The target is the HTH-type transcriptional regulator MalT from Methylobacterium oxalidis, or possibly one domain of it.

Target sequence: MKEPQKILSLTPGILKLSDTFTHREKEIINCVLLGLSNREIASELFISENTVKTHLYNIYQKYGVRNRTSLLHKLNHKP

Starting nanobody, numbered sequentially along the chain: QVQLQESGGGLVQPGGSLRLSCAASGSTSSINQMGWYRQAPGKQREQVATIYDDGSADYADSVKGRFTISRDNAKNTVYLQMNSLKPEDTAVYYCNAMTPVDDEGAEHSWGQGTQVTVSS

The predicted pose of the binder on its target:
Amino acid sequence: MKEPQKILSLTPGILKLSDTFTHREKEIINCVLLGLSNREIASELFISENTVKTHLYNIYQKYGVRNRTSLLHKLNHKP
Amino acid sequence: QVQLQESGGGLVQPGGSLRLSCAASGSTSSINQMGWYRQAPGKQREQVATIYDDGSADYADSVKGRFTISRDNAKNTVYLQMNSLKPEDTAVYYCNAMTPVDDEGAEHSWGQGTQVTVSS
Repeated sequence: MKEPQKILSLTPGILKLSDTFTHREKEIINCVLLGLSNREIASELFISENTVKTHLYNIYQKYGVRNRTSLLHKLNHKP
Repeated sequence: QVQLQESGGGLVQPGGSLRLSCAASGSTSSINQMGWYRQAPGKQREQVATIYDDGSADYADSVKGRFTISRDNAKNTVYLQMNSLKPEDTAVYYCNAMTPVDDEGAEHSWGQGTQVTVSS
């Protein structure tokens, strides 16, 4: 039986994705879903644009996508 | 290529402190982030702390307020100050570095790990 690292009661697909991403990565995903540019994300979260890009690289790798357009497609994709 | 060398692990009592170090060598100019992961026996490897080019840091919820990641001025060595250690912090701690490969891809380099054991 798998030991839970964090007890979550959300939908299974979203829960799986939430457990994979860091807190900052989740914030950036939310900003991407709101349509913010990298510069706007950097301003909103008080980090550099290069650091936003770094977080996006990690998000792309975890989701198995290559770019922002593919990320948005996958985030909007129904299970 | 990037090579990572961890040090500073050991045995400590609950409530104690340790400071881990990770020195990067090789093609270090392109490293965008460095950080620490840990893996306890029978568990998945989990993120502990990450530091980015701009000095911002992320922490796992379980270590916030107890652990601090920092970096030297040359940005090739990162440290993890671990305070108020608990038995559940017992794990092998791995250093990690991320290097972009292109605009959308990245490589991760890993150290061999250093054991941290919290037991009285």

All structures and binding effects described here are predicted by computation, and none has been measured.

Trial 1 introduces p.Met98Leu, p.Pro100Leu and p.Glu104Tyr into the binder's CDR3, and predicted affinity increases. Leu98 keeps methionine's contact with target Tyr57 but gives up target Thr54. Leu100 reaches target Lys53 as well as Tyr57, perhaps because it extends more nonpolar surface than proline. Tyr104 retains target Arg66 but not Asn67, while binder Asp53 gains a hydrogen bond to target Thr51. Although credit cannot be divided among the changes, this variant becomes the working design.

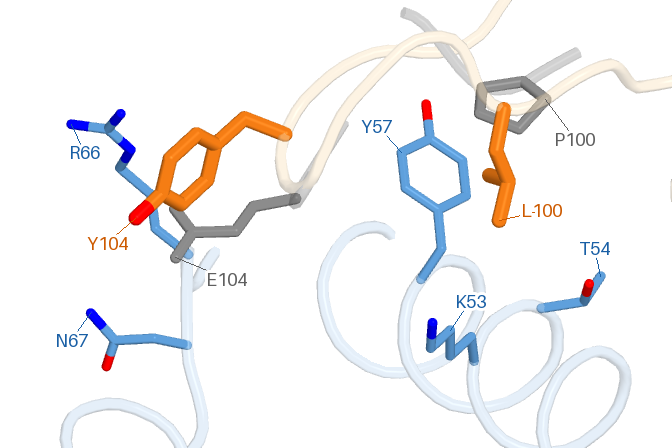
Changes p.Glu104Tyr and p.Pro100Leu near target Lys53, Tyr57, Arg66 and Asn67, with old side chains gray, new ones orange and target residues blue. Dashes in these pictures mark polar contacts in a single prediction; the text goes by what most predictions agree on, which may be fewer bonds.

Trial 2 combines p.Asp53Asn and p.Asp58Asn in CDR2 with p.Leu98Met and p.Tyr104Thr. It underperforms the working design in silico. Binder Asn53 only grazes target Thr51, where aspartate formed a hydrogen bond, and the short Thr104 loses target Arg66. Binder Asp54 also loses its bond to the backbone of target Ser48. These losses seem to outweigh new hydrogen bonds from binder Asn32 and Tyr52, and the changes are dropped.

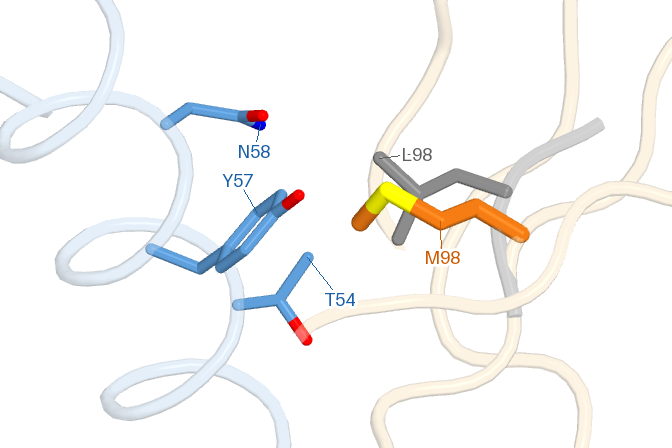
Change p.Leu98Met beside target Thr54, Tyr57 and Asn58.

Trial 3 makes p.Ser56Thr, p.Asp58Tyr and p.Gly105Arg, which together are predicted to stabilize the complex. Binder Tyr58 rests against target Thr22, which the smaller aspartate only brushed, and Tyr104 picks up target Asn67. Thr56 and Arg105 remain marginal to the interface. The added packing plausibly offsets a lost hydrogen bond between binder Asp61 and target His23. All three changes enter the working design.

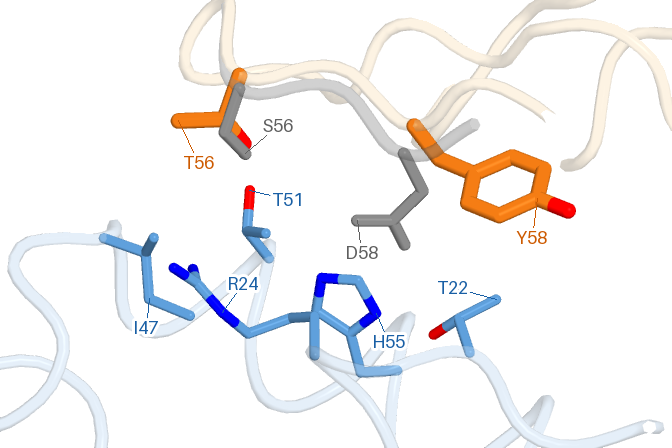
Changes p.Asp58Tyr and p.Ser56Thr near target Thr22, Arg24, Ile47, Thr51 and His55.

Trial 4 tests p.Tyr52Phe, p.Asp53Phe, p.Leu100Trp and p.Tyr104Arg. Predicted affinity is much lower, and no reliable binding arrangement emerges. In the working design, binder Tyr52 lies against target Thr51, Thr54 and His55, while Asp53 hydrogen-bonds to target Ser48 and Thr51. Phenylalanine cannot supply those bonds, which is one possible cause, but both CDR3 changes also disturb established contacts. The working design stands.

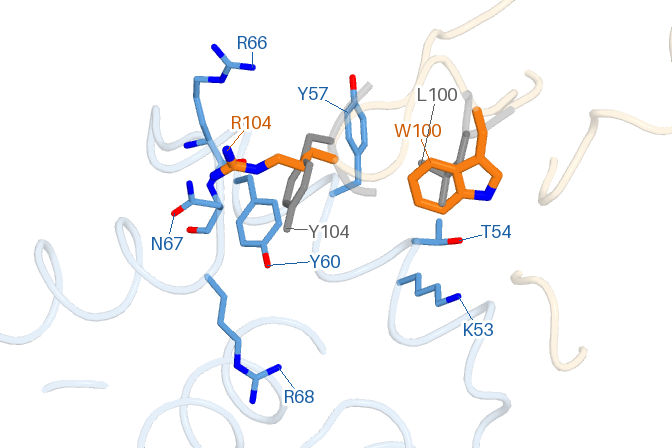
Changes p.Tyr104Arg and p.Leu100Trp, overlaid on the earlier pose, near target Lys53, Tyr57, Tyr60, Arg66 and Asn67.

In trial 5, p.Asp54Trp, p.Tyr104Leu and p.Arg105Leu are predicted to impair binding severely, leaving the nanobody's placement uncertain. Binder Asp54 normally hydrogen-bonds to target Thr51 and the backbone of Ser48. A bulky indole is unlikely to replace a small carboxylate there, and Leu104 lacks the ring that met target Tyr60, Arg66 and Asn67. None is kept.

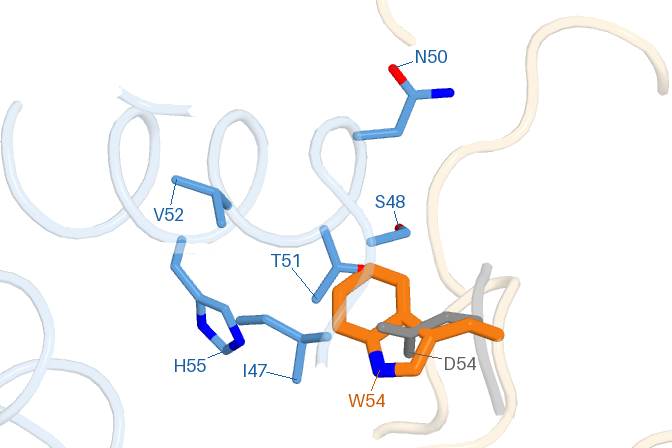
Change p.Asp54Trp, overlaid on the earlier pose, near target Ile47, Ser48, Asn50 and Thr51.

With p.Asp53Tyr, p.Asp54Leu and p.Tyr58Lys in trial 6, predicted affinity decreases sharply. The complex cannot be modelled with confidence, so any explanation rests on the old contacts. The variant removes both carboxylates facing target Ser48 and Thr51, along with the ring against target Thr22, and it is discarded.

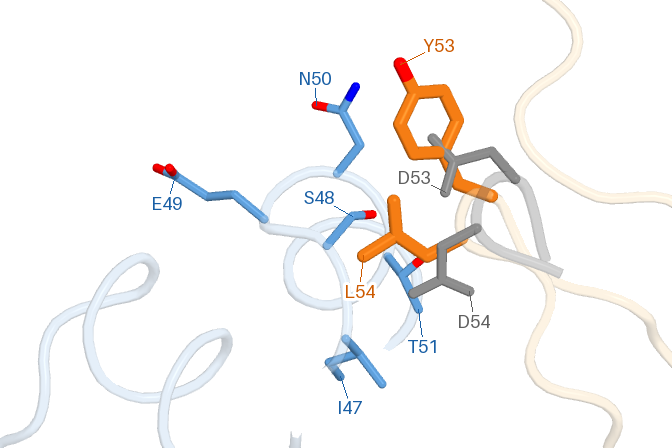
Changes p.Asp54Leu and p.Asp53Tyr, overlaid on the earlier pose, beside target Ile47 through Thr51.

Trial 7 brings together p.Tyr52Val, p.Asp54Glu, p.Tyr104Leu and p.Arg105Tyr, and greatly underperforms in silico. Binder Val52 still touches target Thr54 and His55 but loses Thr51. Binder Glu54 forms a salt bridge with target Arg24 and a hydrogen bond to His55, giving up aspartate's bonds to Ser48 and Thr51. Neither Leu104 nor Tyr105 holds a lasting contact. The variant is rejected, and it suggests that preserving a charge need not preserve a side chain's role.

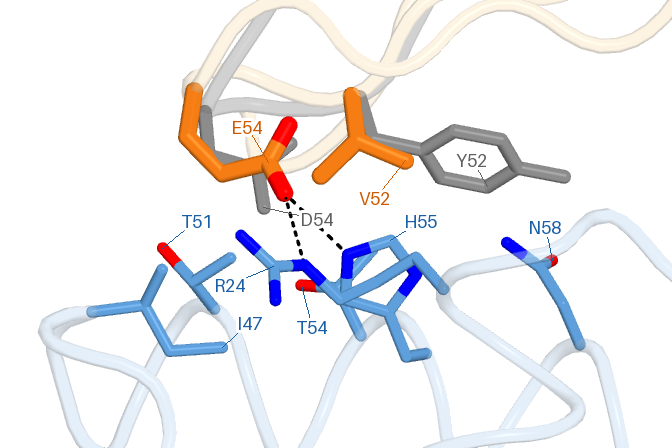
Changes p.Asp54Glu and p.Tyr52Val, with the old binder overlaid on the new pose, near target Arg24, Thr51, Thr54 and His55.

Trial 8 pairs p.Asn32Ser and p.Gln33Arg in CDR1 with p.Tyr52Asn and p.Tyr104Phe. The set is predicted to destabilize the complex strongly and yields no dependable pose. Binder Asn32, Gln33 and Tyr52 all lay against target Thr54, with Gln33 also hydrogen-bonding to target Asn58. Altering them together may dismantle the packing on this helix. The working design is retained.

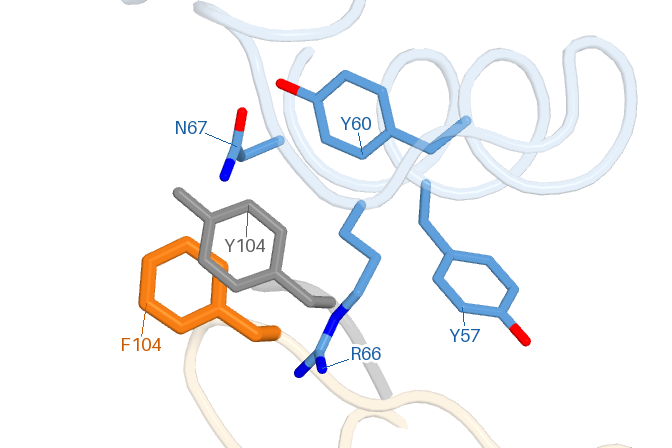
Change p.Tyr104Phe, overlaid on the earlier pose, near target Tyr57, Tyr60, Arg66 and Asn67.

Trial 9 applies p.Thr28Ile and p.Met34Ile in CDR1, with p.Asp102Gly and p.His108Gln in CDR3. Predicted affinity is higher. None of the new residues contacts the target consistently, and of the old ones only His108 brushed it, at target Tyr57. Binder Asn32 regains a hydrogen bond to target Thr54. An indirect effect on loop shape is possible, but contacts at the changed positions do not explain the gain. All four join the working design.

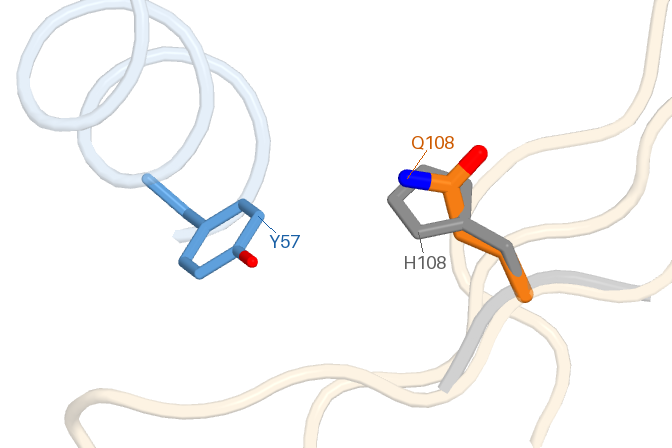
Change p.His108Gln near target Tyr57.

For trial 10, the changes are p.Asp53Lys, p.Tyr58Phe and p.Ala106Gly. Predicted affinity falls steeply, with no trustworthy pose. Binder Asp53 now hydrogen-bonds to target Ser48, Asn50 and Thr51, a network that long, positively charged lysine probably cannot reproduce. Glycine also removes the methyl group that Ala106 sets against target Tyr57. The changes are set aside.

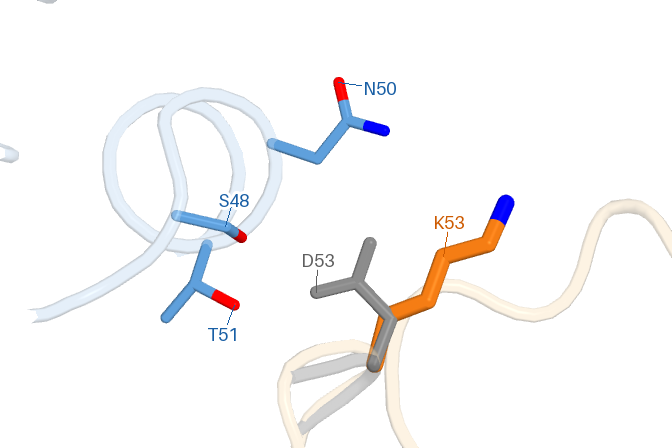
Change p.Asp53Lys, overlaid on the earlier pose, near target Ser48, Asn50 and Thr51.

Trial 11, carrying p.Tyr52Ala, p.Asp54Tyr, p.Thr56Ser and p.Leu98Ile, is predicted to impair binding greatly. Its placement is unresolved. Alanine strips away the ring that covered target Thr51, Thr54 and His55, while tyrosine puts a ring where binder Asp54 fitted against target Ile47, Ser48 and Thr51. A gap beside a crowded site could account for the result, and nothing is carried forward.

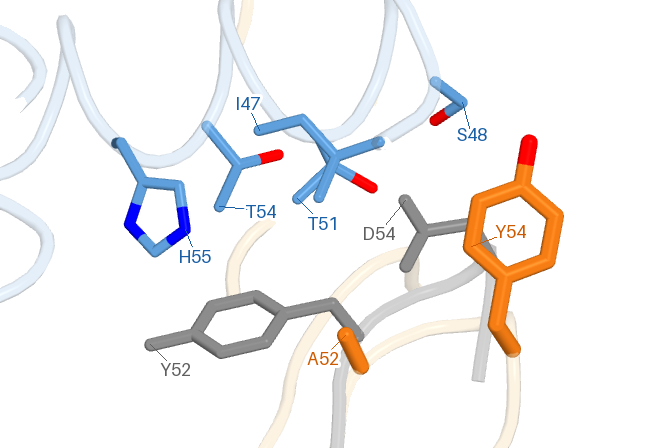
Changes p.Asp54Tyr and p.Tyr52Ala near target Ile47, Ser48, Thr51, Thr54 and His55.

Trial 12 substitutes p.Tyr52Leu, p.Leu100Lys and p.Ala106Asp. Predicted affinity is far lower, and no convincing arrangement is found. Leucine lacks the flat face of binder Tyr52. The other changes place charges where nonpolar groups touched target Tyr57, and binder Lys100 might also repel target Lys53. The working design stays as it is.

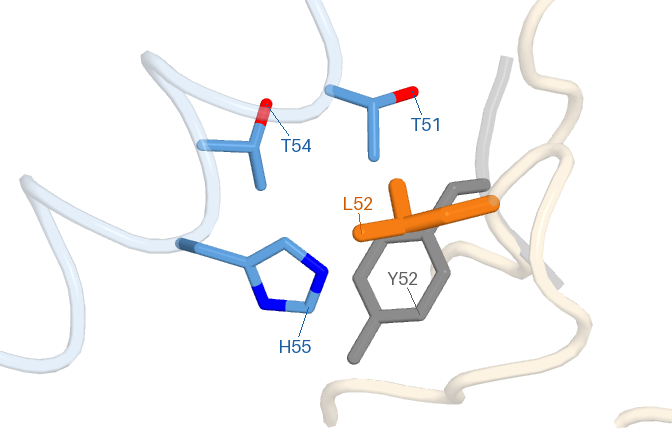
Change p.Tyr52Leu beside target Thr51, Thr54 and His55.

In trial 13, p.Asn32Phe, p.Tyr52His, p.Arg105Lys and p.Ala106Ser are predicted to destabilize the complex heavily, again without a reliable pose. Phenylalanine cannot make the side-chain hydrogen bonds available to binder Asn32, which bonded to target Thr54. Histidine offers a smaller, more polar ring than Tyr52. Either could contribute, and the set is dropped.

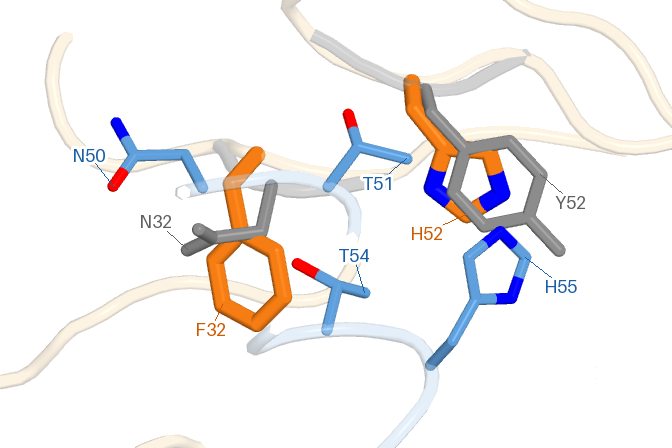
Changes p.Tyr52His and p.Asn32Phe, overlaid on the earlier pose, near target Asn50, Thr51, Thr54 and His55.

Trial 14 examines p.Asp54Val, p.Thr56Tyr and p.Arg105Tyr, and substantially underperforms in silico. No pose is well supported. Binder positions 56 and 105 had only glancing contacts, so suspicion falls on valine, whose side chain cannot hydrogen-bond to target Ser48 or Thr51. Crowding by the new tyrosines remains possible. None of the changes is adopted.

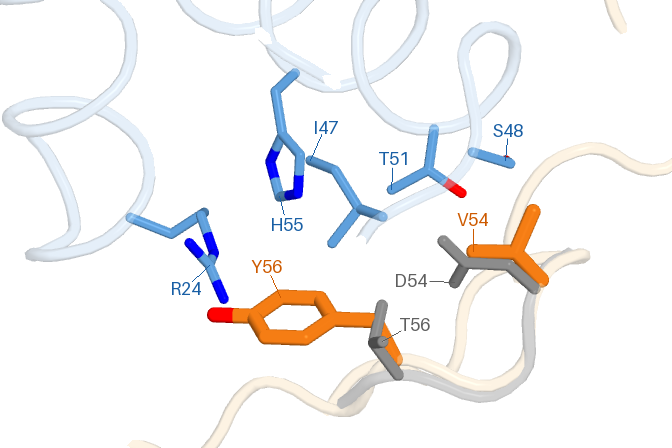
Changes p.Asp54Val and p.Thr56Tyr, overlaid on the earlier pose, near target Ile47, Ser48, Thr51 and His55.

When trial 15 makes p.Asn32Ser, p.Tyr104Phe and p.Ala106Glu, predicted affinity decreases markedly. Binder Ser32 touches target Thr54 without hydrogen-bonding to it, Phe104 loses target Asn67, and Glu106 still meets target Tyr57. Elsewhere, binder Asp53 loses its bond to target Ser48, Asp54 leaves target Ile47, and Leu100 leaves target Lys53. The interface appears to loosen across all three loops, and the variant is discarded.

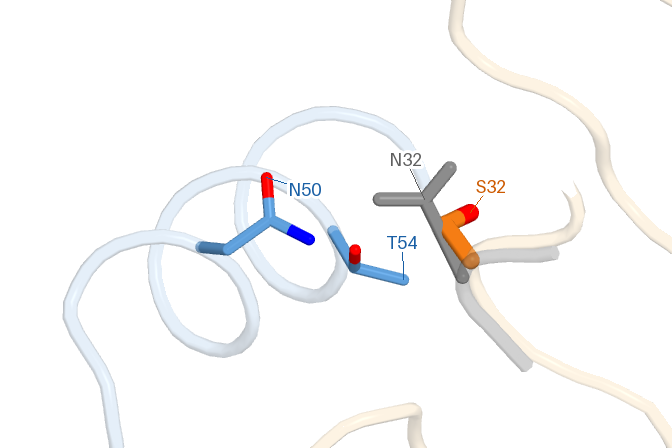
Change p.Asn32Ser near target Asn50 and Thr54.

Trial 16 consists of p.Asp54Ser, p.Tyr58Asn and p.Tyr104Asp, with a much lower predicted affinity. The nanobody shifts, and binder Ser54 keeps none of aspartate's contacts. Binder Asn32 loses target Thr54, and Asp53 loses its bond to target Asn50. New hydrogen bonds, from binder Asp104 to target Tyr60 and binder Tyr52 to target His55, apparently cannot compensate. The working design holds.

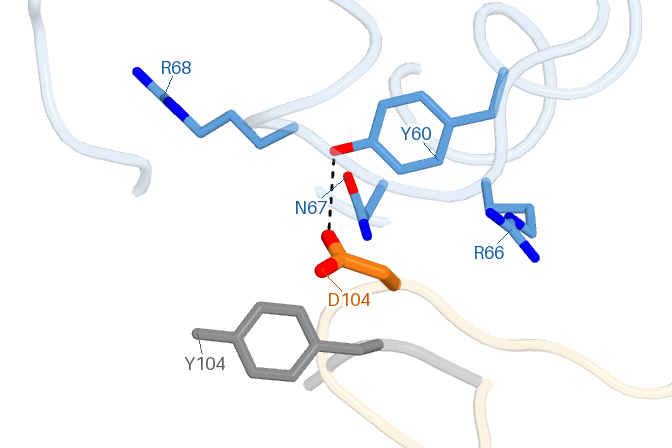
Change p.Tyr104Asp, with the old binder overlaid on the new pose, near target Tyr60, Arg66, Asn67 and Arg68.

Trial 17 introduces p.Tyr52Arg, p.Thr56Met and p.Ala106Asp, which are predicted to impair binding severely. The model settles on no credible pose. Flexible, charged arginine seems a poor replacement for the ring against target Thr51, Thr54 and His55, and aspartate again brings a charge beside target Tyr57. These changes are not kept.

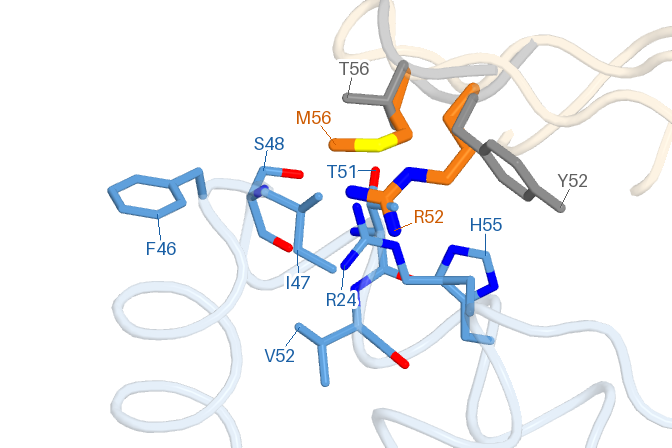
Changes p.Tyr52Arg and p.Thr56Met, overlaid on the earlier pose, near target Arg24, Ile47, Thr51 and His55.

The best design overall comes from trial 9 and also carries the changes of trials 1 and 3. It greatly outperforms the starting nanobody in silico, and its interface is modelled with confidence.

Final sequence: QVQLQESGGGLVQPGGSLRLSCAASGSISSINQIGWYRQAPGKQREQVATIYDDGTAYYADSVKGRFTISRDNAKNTVYLQMNSLKPEDTAVYYCNALTLVGDYRAEQSWGQGTQVTVSS

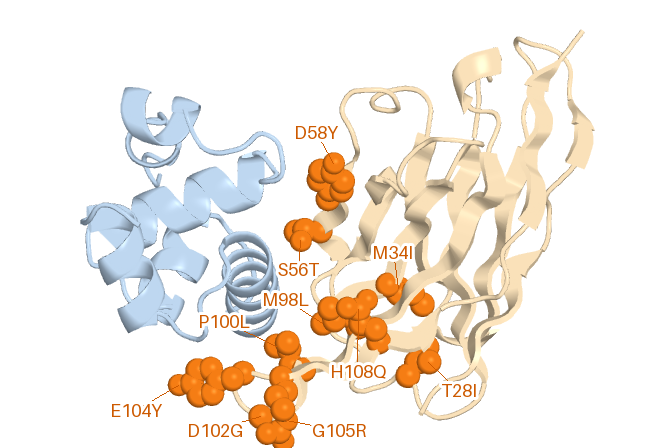
The whole final complex, with the target pale blue, the binder pale orange and side chains that differ from the start shown as orange spheres.

The predictions favor a binder that combines short polar side chains with well-placed packing along the target's helical surface from Asn50 to Asn58 and the adjoining loops. In CDR2, they favor aspartates at 53 and 54 to hydrogen-bond around target Ser48, Asn50 and Thr51, tyrosine at 52 against target Thr51, Thr54 and His55, and tyrosine at 58 against target Thr22. In CDR1, the amides of Asn32 and Gln33 suit target Thr54 and Asn58. In CDR3, nonpolar Leu98, Leu100 and Ala106 gather around target Tyr57, with Leu100 also reaching target Lys53 and Tyr104 meeting target Asn67.

The predictions disfavor bulky, nonpolar or positive replacements for the two aspartates, and even variants with asparagine at 53 or glutamate at 54 fare worse. So does every variant that replaces Tyr52, Tyr104 or Ala106, including those that put a charge beside target Tyr57. Because the changes always come in groups, these preferences are inferences. They point to keeping the central contacts intact while extending packing at the edges.